# Mutating a minibinder against a bacterial HD domain-containing protein

A tryptophan, with its broad indole ring, is the most distinctive residue at the site examined here. It belongs to the target, a bacterial HD domain-containing protein, and lies on a largely helical surface that mixes charged side chains with leucines and alanines. The binder was a 68-residue minibinder.

Target sequence: MSSGLSQRFEDALTFTARLHATQTRKGTEIPYIAHLLAVASLVITHGGDQDEAIAGLFHDTIEDQGGRPTWEMIRAQFGERVAAIIDGCTDTDVQLKPPWRERKERYLHHLRAASPSVKLVAAAVCEV

Starting binder sequence: QRFWAFFRGKSLDVYLIIMVGVKSARDDEGENPEEFKELIKEIAVEAAKENGIDTEEVEEFVEEAFNR

In silico complex, binder last:
């Protein structure tokens, strides 16, 4: 790890905990933060850097009703690289509502072309 | 974590196709589930060929992931 974990990671933990404070995992009473912490942990243990771990904590921002405004706040506070990773993990075609098959094909092929950072975070999200 | 361990040293692309695909199918609440499963297999098999991974194993992993 080039920089390790610092105050930025602590700030991200606080930010994501507040952002998802009342959210639970679908169909359960389990606080959503448990999922986010597991994602960040898996990213770190598999060689991810601080930006990748932070992106893991925020990976659901665009899709979870926080939307682009929240993404912009994260970009401003945590930087362009974190924001780009989050964006790469998001199925951006949801808003356009194209035919189902085209939408899913495009998303899966997008992930195949994604950066190594996006692939790592997306994989961690799916594992937990 | 079984799928991660299996594909980590080979190709994250195949892993992502399978696991992201299954998650996306579940999030869409069953819209066209059989057609989507076949789409995932098609794309995952293509990636498997590109990475020298046994395509029959990939198809089996897709079935397992949907039953998970």
């Amino acid at each position: 790890m080039s920089s390790g974990l610092s105050q930025r990671f602590e700030d991200a933990l606080t930010f994501t905990a507040r952002l998802h404070a009342t959210q639970t995992r679908k169909g359960t009473e389990i606080p959503y933060i448990a999922h986010l912490l597991a994602v960040a942990s898996l990213v770190i243990t598999h060689g991810g850097d601080q930006d990748e771990a932070i992106a893991g904590l925020f990976h659901d921002t665009i899709e979870d009703q926080g939307g682009r405004p929240t993404w912009e706040m994260i970009r401003a506070q945590f930087g362009e690289r974190v924001a780009a990773i989050i964006d790469g993990c998001t199925d951006t075609d949801v808003q356009l509502k194209p035919p189902w098959r085209e939408r899913k094909e495009r998303y899966l092929h997008h992930l195949r072309a994604a950066s190594p950072s996006v692939k790592l975070v997306a994989a961690a999200v799916c594992e937990v | 974590q079984r799928f991660w361990a299996f594909f980590r040293g080979k190709s994250l692309d195949v892993y992502l196709i399978i696991m992201v695909g299954v998650k996306s199918a579940r999030d869409d609440e069953g819209e066209n589930p059989e057609e989507f499963k076949e789409l995932i297999k098609e794309i995952a098999v293509e990636a498997a060929k590109e990475n020298g991974i046994d395509t029959e194993e990939v198809e089996e992993f897709v079935e397992e992931a949907f039953n998970r």

All structures were predicted, and every verdict on binding came from evaluating those models, not from measurement. A script chose the mutations, always in the binder, and each design was built on and compared with the best so far, called the incumbent. The starting design had no reliably modelled binding pose.

## Design 1: V20T, K23R, R26K

Binder Val20, Lys23 and Arg26, all in helix 2, had no assignable contacts. With the three mutations, predicted affinity was essentially unchanged, and the starting design remained the incumbent. No dependable pose emerged. The mutations preserved charge and roughly preserved size, so they may have altered the surface too little to matter.

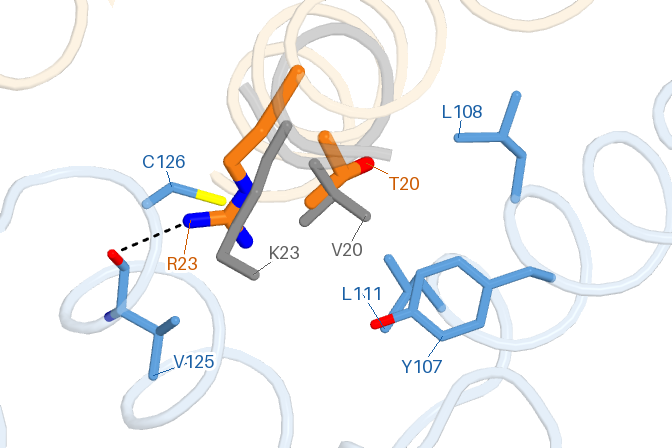
V20T and K23R near target Tyr107, Leu108, Leu111 and Cys126, with old side chains gray, new ones orange and target residues blue. Here and below, any dashes link polar atoms that lie close in one sampled model; a bond that most other predictions lack is treated as absent in the text.

## Design 2: L16I, E29K, E50L

These mutations altered a leucine in helix 2, reversed a loop charge and removed an acid from helix 3. None of the original residues had a known partner. Predicted affinity stayed about level, and the incumbent was kept. The binder's placement was still uncertain, so the result said little about these positions.

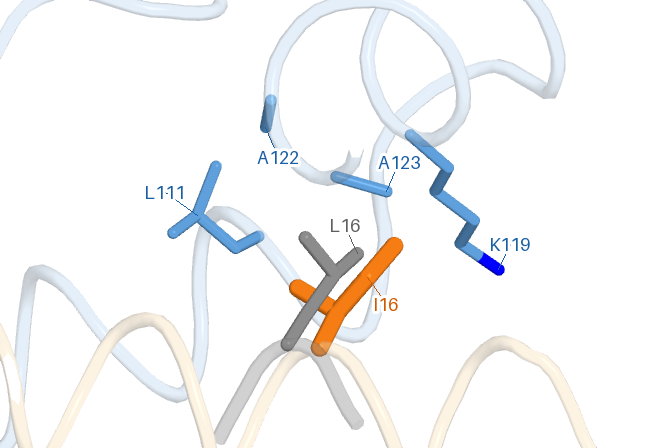
L16I beside target Leu111, Lys119, Ala122 and Ala123.

## Design 3: L16F, D28K, F36L

Binder Leu16 and Asp28 in helix 2 and Phe36 in helix 3 likewise lacked defined contacts. Replacing them was expected to hurt, and the mutations were discarded. With neither design convincingly docked, no contact could explain the decline.

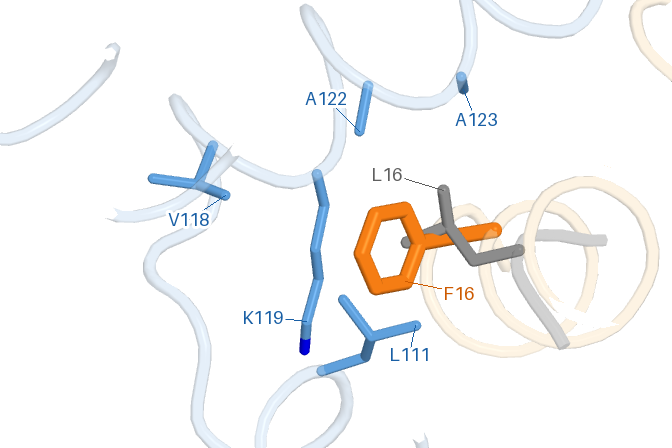
L16F beside target Leu111, Val118, Lys119, Ala122 and Ala123.

## Design 4: F7R, F36Q

Two binder phenylalanines without established partners, in helices 1 and 3, became polar residues. Predicted affinity rose sharply, and this design became the incumbent.

A credible pose now appeared. Binder Arg7 formed a salt bridge with target Glu127, and binder Gln36 lay against target Trp100. Exchanging oily rings for side chains capable of directional bonds may have favored one orientation, although the two contributions could not be separated.

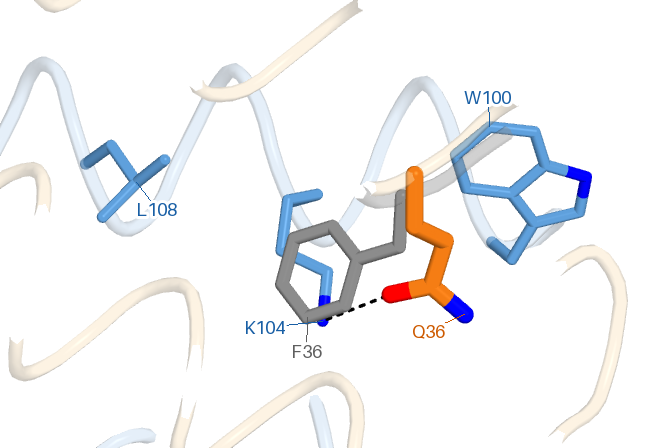
F36Q with target Trp100, Lys104 and Leu108.

## Design 5: F3Y, W4M, D13E

In binder helix 1, Phe3 grazed target Glu127 and Trp4 rested on target His46. Asp13, in binder helix 2, formed a salt bridge with target Lys119. The mutated design had higher predicted affinity and was carried forward.

Binder Tyr3 and Met4 made no persistent contacts, while Glu13 packed against target Arg112 and Lys119 and paired its charge with Arg112. Glutamate's extra methylene plausibly supplied the reach. Binder Phe6 and Arg8 also gained contacts, so Glu13 could not take sole credit.

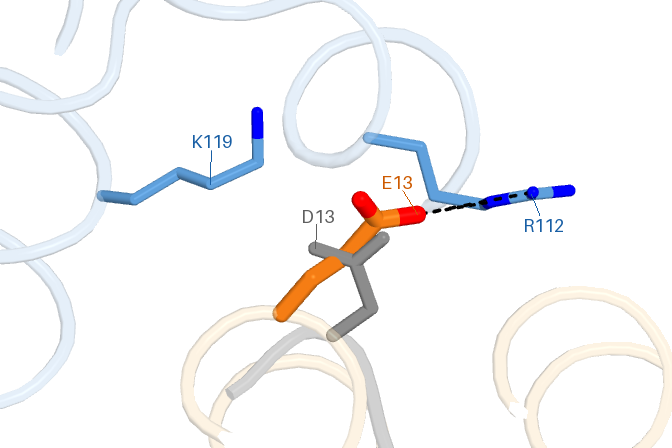
D13E with target Arg112 and Lys119.

## Design 6: L16V, I17V, I40T

In helix 2, binder Leu16 lay against target Leu111, Lys119, Ala122 and Ala123, and binder Ile17 against target Arg112. Ile40, in binder helix 3, only brushed target Leu108. The three smaller residues were expected to help, and all were retained.

Both valines kept their predecessors' partners, Thr40 had no stable contact, and binder Tyr15 regained packing on target Ala123, which design 5 had lost. Shorter side chains may have let helix 2 settle more comfortably.

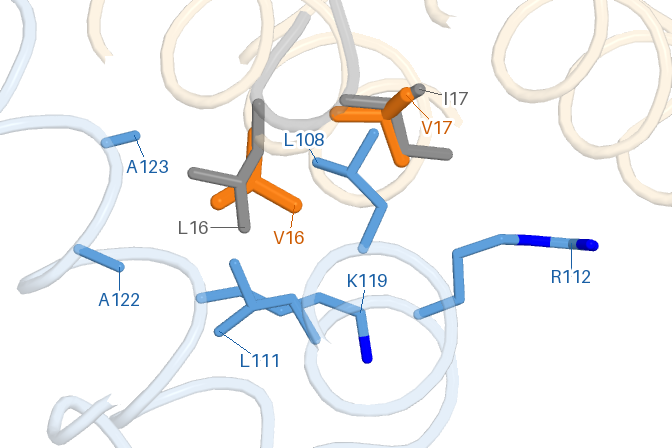
L16V and I17V with target Leu108, Leu111, Arg112, Lys119, Ala122 and Ala123.

## Design 7: Y3V, D28A, E46S

Binder Tyr3 had no lasting contact, and Asp28 in helix 2 formed salt bridges with target Arg103 and Lys104. Binder Glu46, in helix 3, hydrogen-bonded to target His109 and paired with Arg112. Predicted affinity rose, making this design the incumbent.

Val3 grazed target Glu127, Ala28 left the interface, and Ser46 hydrogen-bonded to target Arg112. Target Lys104 lost its hydrogen bonds to binder Ser24 but gained bonds to the backbone at binder Gly21 and Gln36, along with packing from binder Leu39. Releasing this lysine from Asp28 may have allowed a fit worth more than the lost salt bridges.

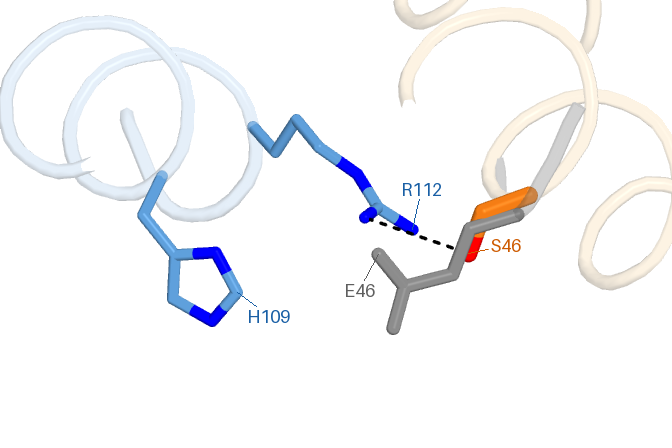
E46S with target His109 and Arg112.

## Design 8: E13Q, K23F

Binder Glu13 packed on target Arg112 and Lys119, with a salt bridge to the former, while binder Lys23 lay against target Cys126. Predicted affinity fell steeply, and the incumbent stood.

The variant had no trustworthy pose. Glutamine resembles glutamate in shape but cannot form a salt bridge, and a rigid ring at position 23 might have crowded the interface. Either could have been responsible.

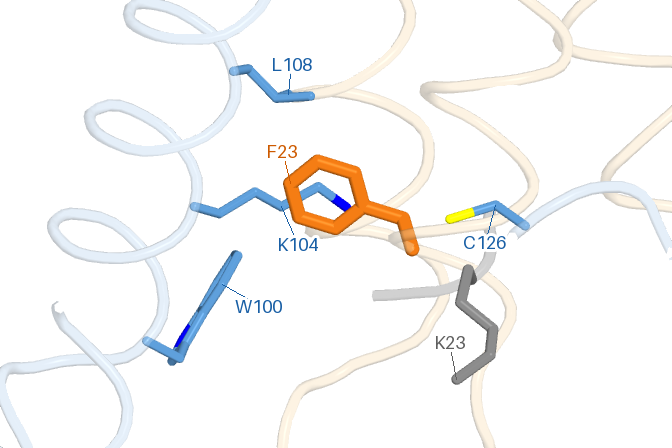
K23F, with the variant laid onto the earlier design's pose, near target Trp100, Lys104, Leu108 and Cys126.

## Design 9: R8H, M19Y, S24Q

Binder Arg8, in a loop, lightly touched target His46 and Gly47. In helix 2, binder Met19 packed on target Ala123 and Glu127, and binder Ser24 on target Lys104. The mutations were expected to make little difference and were not adopted.

His8 made no steady contact, and Tyr19 kept only target Glu127. Gln24 hydrogen-bonded to target Lys104 and reached Leu108, but binder Gln36 lost its backbone bond to that lysine. Gains and losses may have cancelled.

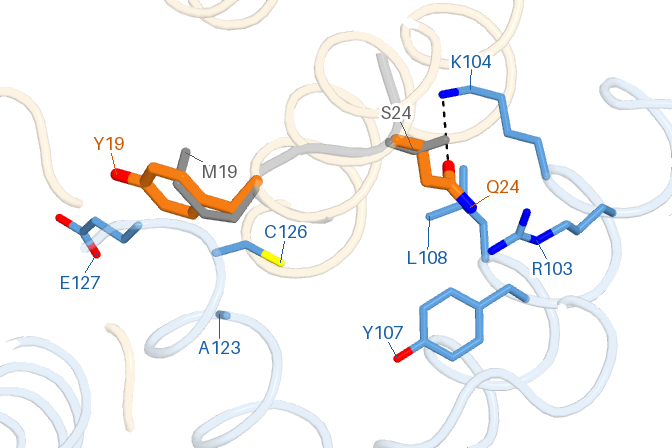
M19Y and S24Q with target Arg103, Lys104, Tyr107, Leu108, Ala123, Cys126 and Glu127.

## Design 10: N32D, E35D, A47R

Binder Asn32 in the loop and Glu35 in helix 3 both packed on target Trp100, with Asn32 also hydrogen-bonding to it. Binder Ala47 just reached target Arg112. Predicted affinity was much lower for this design, which was rejected.

Both aspartates preserved the tryptophan contacts. Binder Arg47, however, placed a positive charge beside target Arg112, and binder Glu13 switched from Arg112 to Lys119. Binder Arg26 also approached target Arg25. Repulsion between like charges was the likeliest cause.

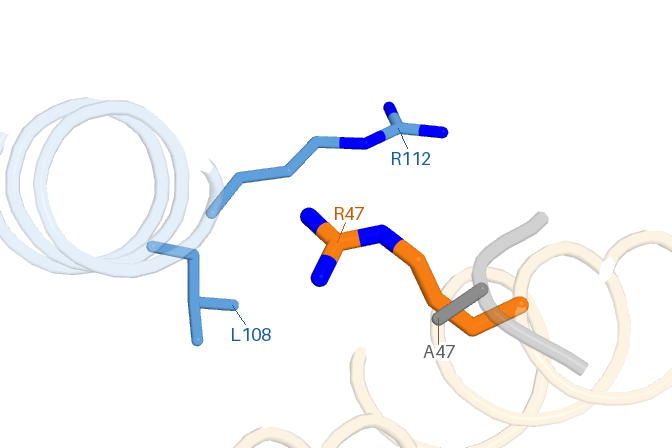
A47R with target Leu108 and Arg112.

## Design 11: L12A, E13G, N32R

Binder Leu12, in helix 2, covered target Pro116, Lys119 and Leu120. Binder Glu13 held the salt bridge to target Arg112, and binder Asn32 the hydrogen bond to target Trp100. Predicted affinity fell, so the incumbent was unchanged.

Ala12 retained only target Lys119, Gly13 scarcely reached its former partners, and Arg32 met the tryptophan without a hydrogen bond. Binder Glu31 supplied a replacement bond, but the backbone bonds to target Lys104 disappeared. Lost packing and charge pairing probably both contributed, as may glycine's poor helix propensity.

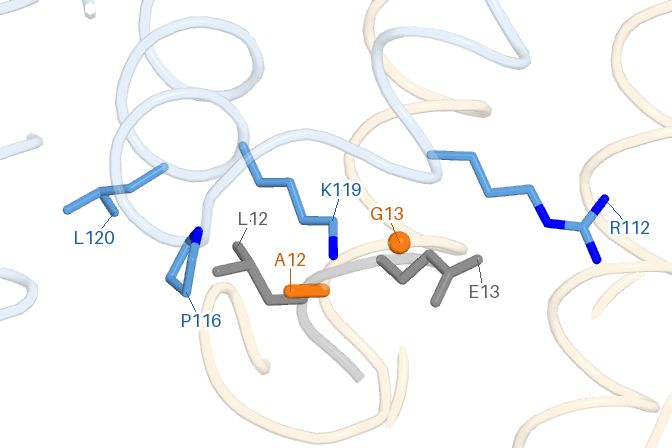
L12A and E13G with target Arg112, Pro116, Lys119 and Leu120.

## Design 12: L12A, E50L

Binder Leu12, which packed on target Pro116, Lys119 and Leu120, was mutated together with binder Glu50, a helix 3 salt-bridge partner of target Arg112. The pair was expected to hurt substantially and was dropped.

Ala12 again kept only target Lys119. Leu50 touched target Arg112 and made a backbone hydrogen bond, but offered no countercharge. The pose shifted, taking binder Val20 off target Tyr107 and Leu108. Weakening a hydrophobic anchor and an ionic one together may have let the binder slide.

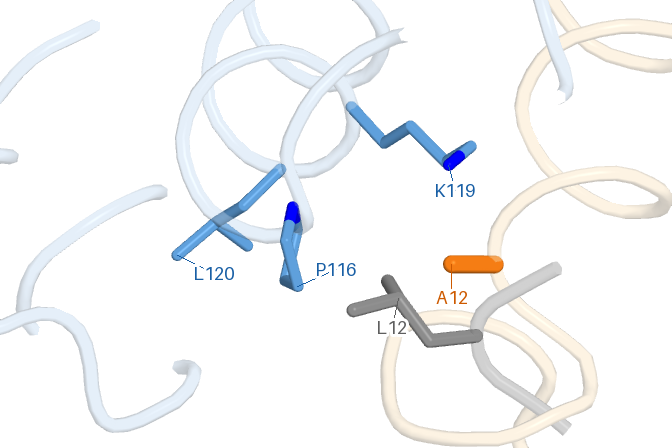
L12A with target Pro116, Lys119 and Leu120.

## Design 13: E13D, Q36F, L39M

Binder Glu13 paired with target Arg112, and binder Gln36 packed on target Trp100 while hydrogen-bonding to Lys104. Leu39, in binder helix 3, lay across target Arg101, Lys104 and Glu105. Predicted affinity dropped markedly, and the incumbent was retained.

Asp13 bridged to target Lys119 instead, and Met39 added contact with target Leu108. Phe36 still met the tryptophan, but target Lys104 lost its hydrogen bonds to binder positions 21, 36 and 40. The restoration of two starting residues supported, without proving, the value of Glu13 and Gln36.

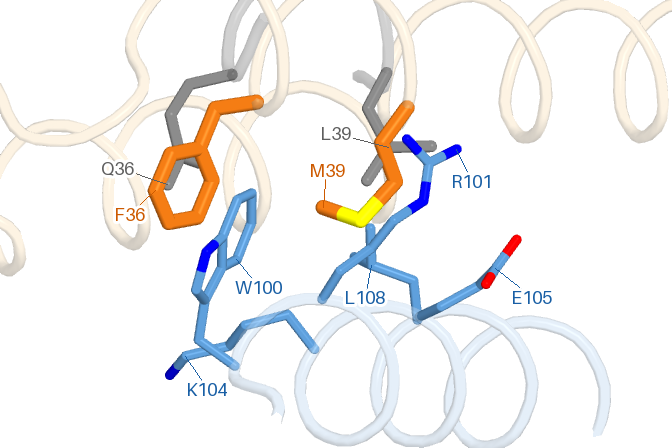
L39M and Q36F with target Trp100, Arg101, Lys104, Glu105 and Leu108.

## Design 14: M19I, L39F, I43M

Binder Met19 packed on target Ala123 and Glu127. In helix 3, binder Leu39 contacted target Arg101, Lys104 and Glu105, and binder Ile43 contacted target Glu105 and Leu108. These hydrophobic exchanges gave lower predicted affinity and were not kept.

Ile19 added target Cys126, and Phe39 added target Trp100 and Leu108, while Met43 lost target Glu105. Binder Glu13 again left target Arg112 for Lys119. The reshaped packing may have disturbed that distant salt bridge.

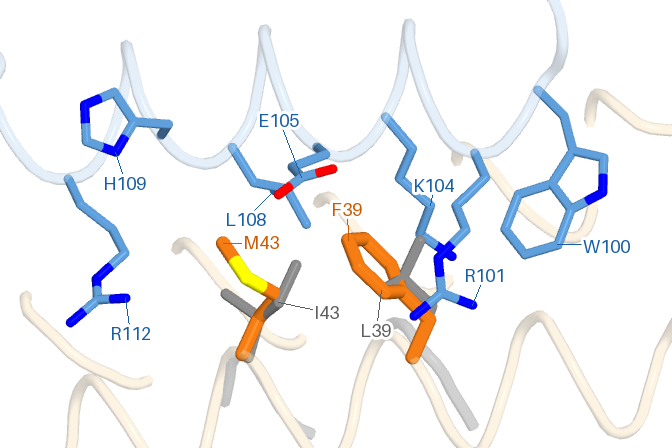
L39F and I43M with target Trp100, Arg101, Lys104, Glu105, Leu108, His109 and Arg112.

## Design 15: R8N, E35Y, L39W

Binder Arg8 skimmed target His46 and Gly47, binder Glu35 rested on target Trp100, and binder Leu39 spanned target Arg101, Lys104 and Glu105. A large fall in predicted affinity followed, leaving the incumbent in place.

Asn8 had no steady partner. Tyr35 and Trp39 packed more widely and hydrogen-bonded to target Arg101 and Glu105, respectively. However, binder Val20 lost target Leu111 and Cys126, and binder Gly21 lost its bond to target Lys104. The bulky rings may have displaced helix 2.

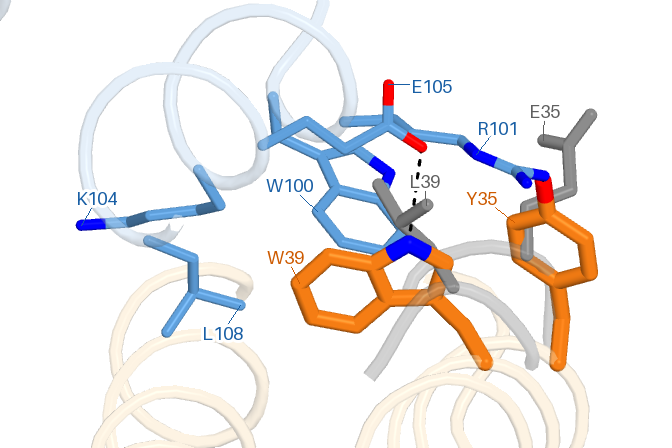
L39W and E35Y with target Trp100, Arg101, Lys104, Glu105 and Leu108.

## Design 16: R7V, V16I, L39G

Binder Arg7 no longer had a stable contact in the incumbent. Binder Val16 sat against target Lys119, Ala122 and Ala123, and binder Leu39 against target Arg101, Lys104 and Glu105. Predicted affinity was far lower, and the design was set aside.

No reliable pose remained. Gly39 was a plausible cause, since glycine removes the packing side chain and tends to destabilize helices, but the other mutations could not be excluded.

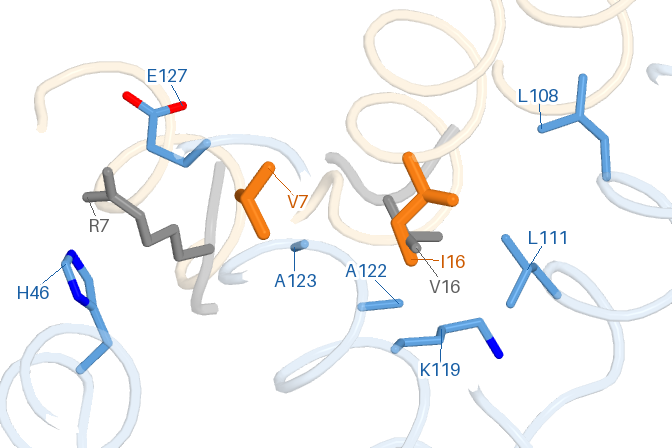
V16I and R7V with target His46, Leu108, Leu111, Lys119, Ala122, Ala123 and Glu127.

## Design 17: M4T, V16E

Binder Met4 made glancing contact with target His46, and binder Val16 packed on target Lys119, Ala122 and Ala123. The mutations were expected to hurt greatly and were rejected.

Thr4 had no persistent contact. Glu16 touched target Leu111 and Lys119 but lost both alanines and formed no salt bridge, while binder Glu13 lost target Arg112. An unpaired carboxylate probably suited this nonpolar patch poorly.

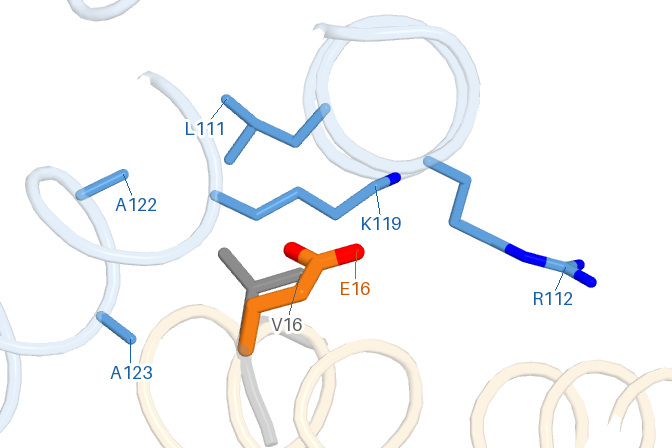
V16E with target Leu111, Arg112, Lys119, Ala122 and Ala123.

## The final design

Design 7 was the best overall, with far higher predicted affinity than the start and a confidently modelled interface. It accumulated the mutations of designs 4 through 7: F3V, W4M, F7R, D13E, L16V, I17V, D28A, F36Q, I40T and E46S.

Final binder sequence: QRVMAFRRGKSLEVYVVIMVGVKSARDAEGENPEEQKELTKEIAVSAAKENGIDTEEVEEFVEEAFNR

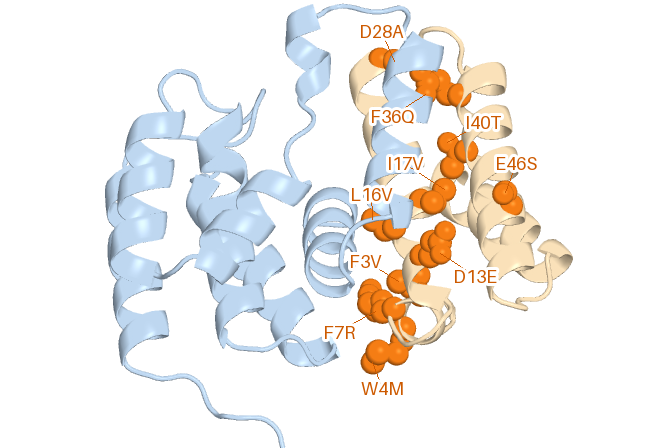
The final complex, with the target pale blue, the binder pale orange and side chains that differ from the start as orange spheres.

## What the target wants from a binder

Every design changed several residues, so these preferences are inferences. The predictions favor a binder whose helices 2 and 3 carry the interface with compact aliphatic side chains. On helix 2, Leu12 covers target Pro116 and Leu120, Val16 meets target Ala122 and Ala123, and Val20 meets target Tyr107, Leu108, Leu111 and Cys126. On helix 3, Leu39 and Ile43 cover the target's stretch from Arg101 to Leu108.

Around that packing, the predictions favor polar partners for three target residues. Arg112 takes salt bridges from binder Glu13 and Glu50 and a hydrogen bond from Ser46. Lys104 takes hydrogen bonds from binder Gln36, Thr40 and the Gly21 backbone. Trp100 is flanked by binder Asn32, Glu35 and Gln36.

The predictions argue against a positive charge at binder position 47, a shortened or neutral residue at 13, alanine at 12, an acid at 16 and phenylalanine at 36. At position 39, every design that replaced leucine fared worse, whether with glycine, methionine or an aromatic ring. Added contacts were not expected to help when they came at the cost of the bonds to target Arg112 or Lys104.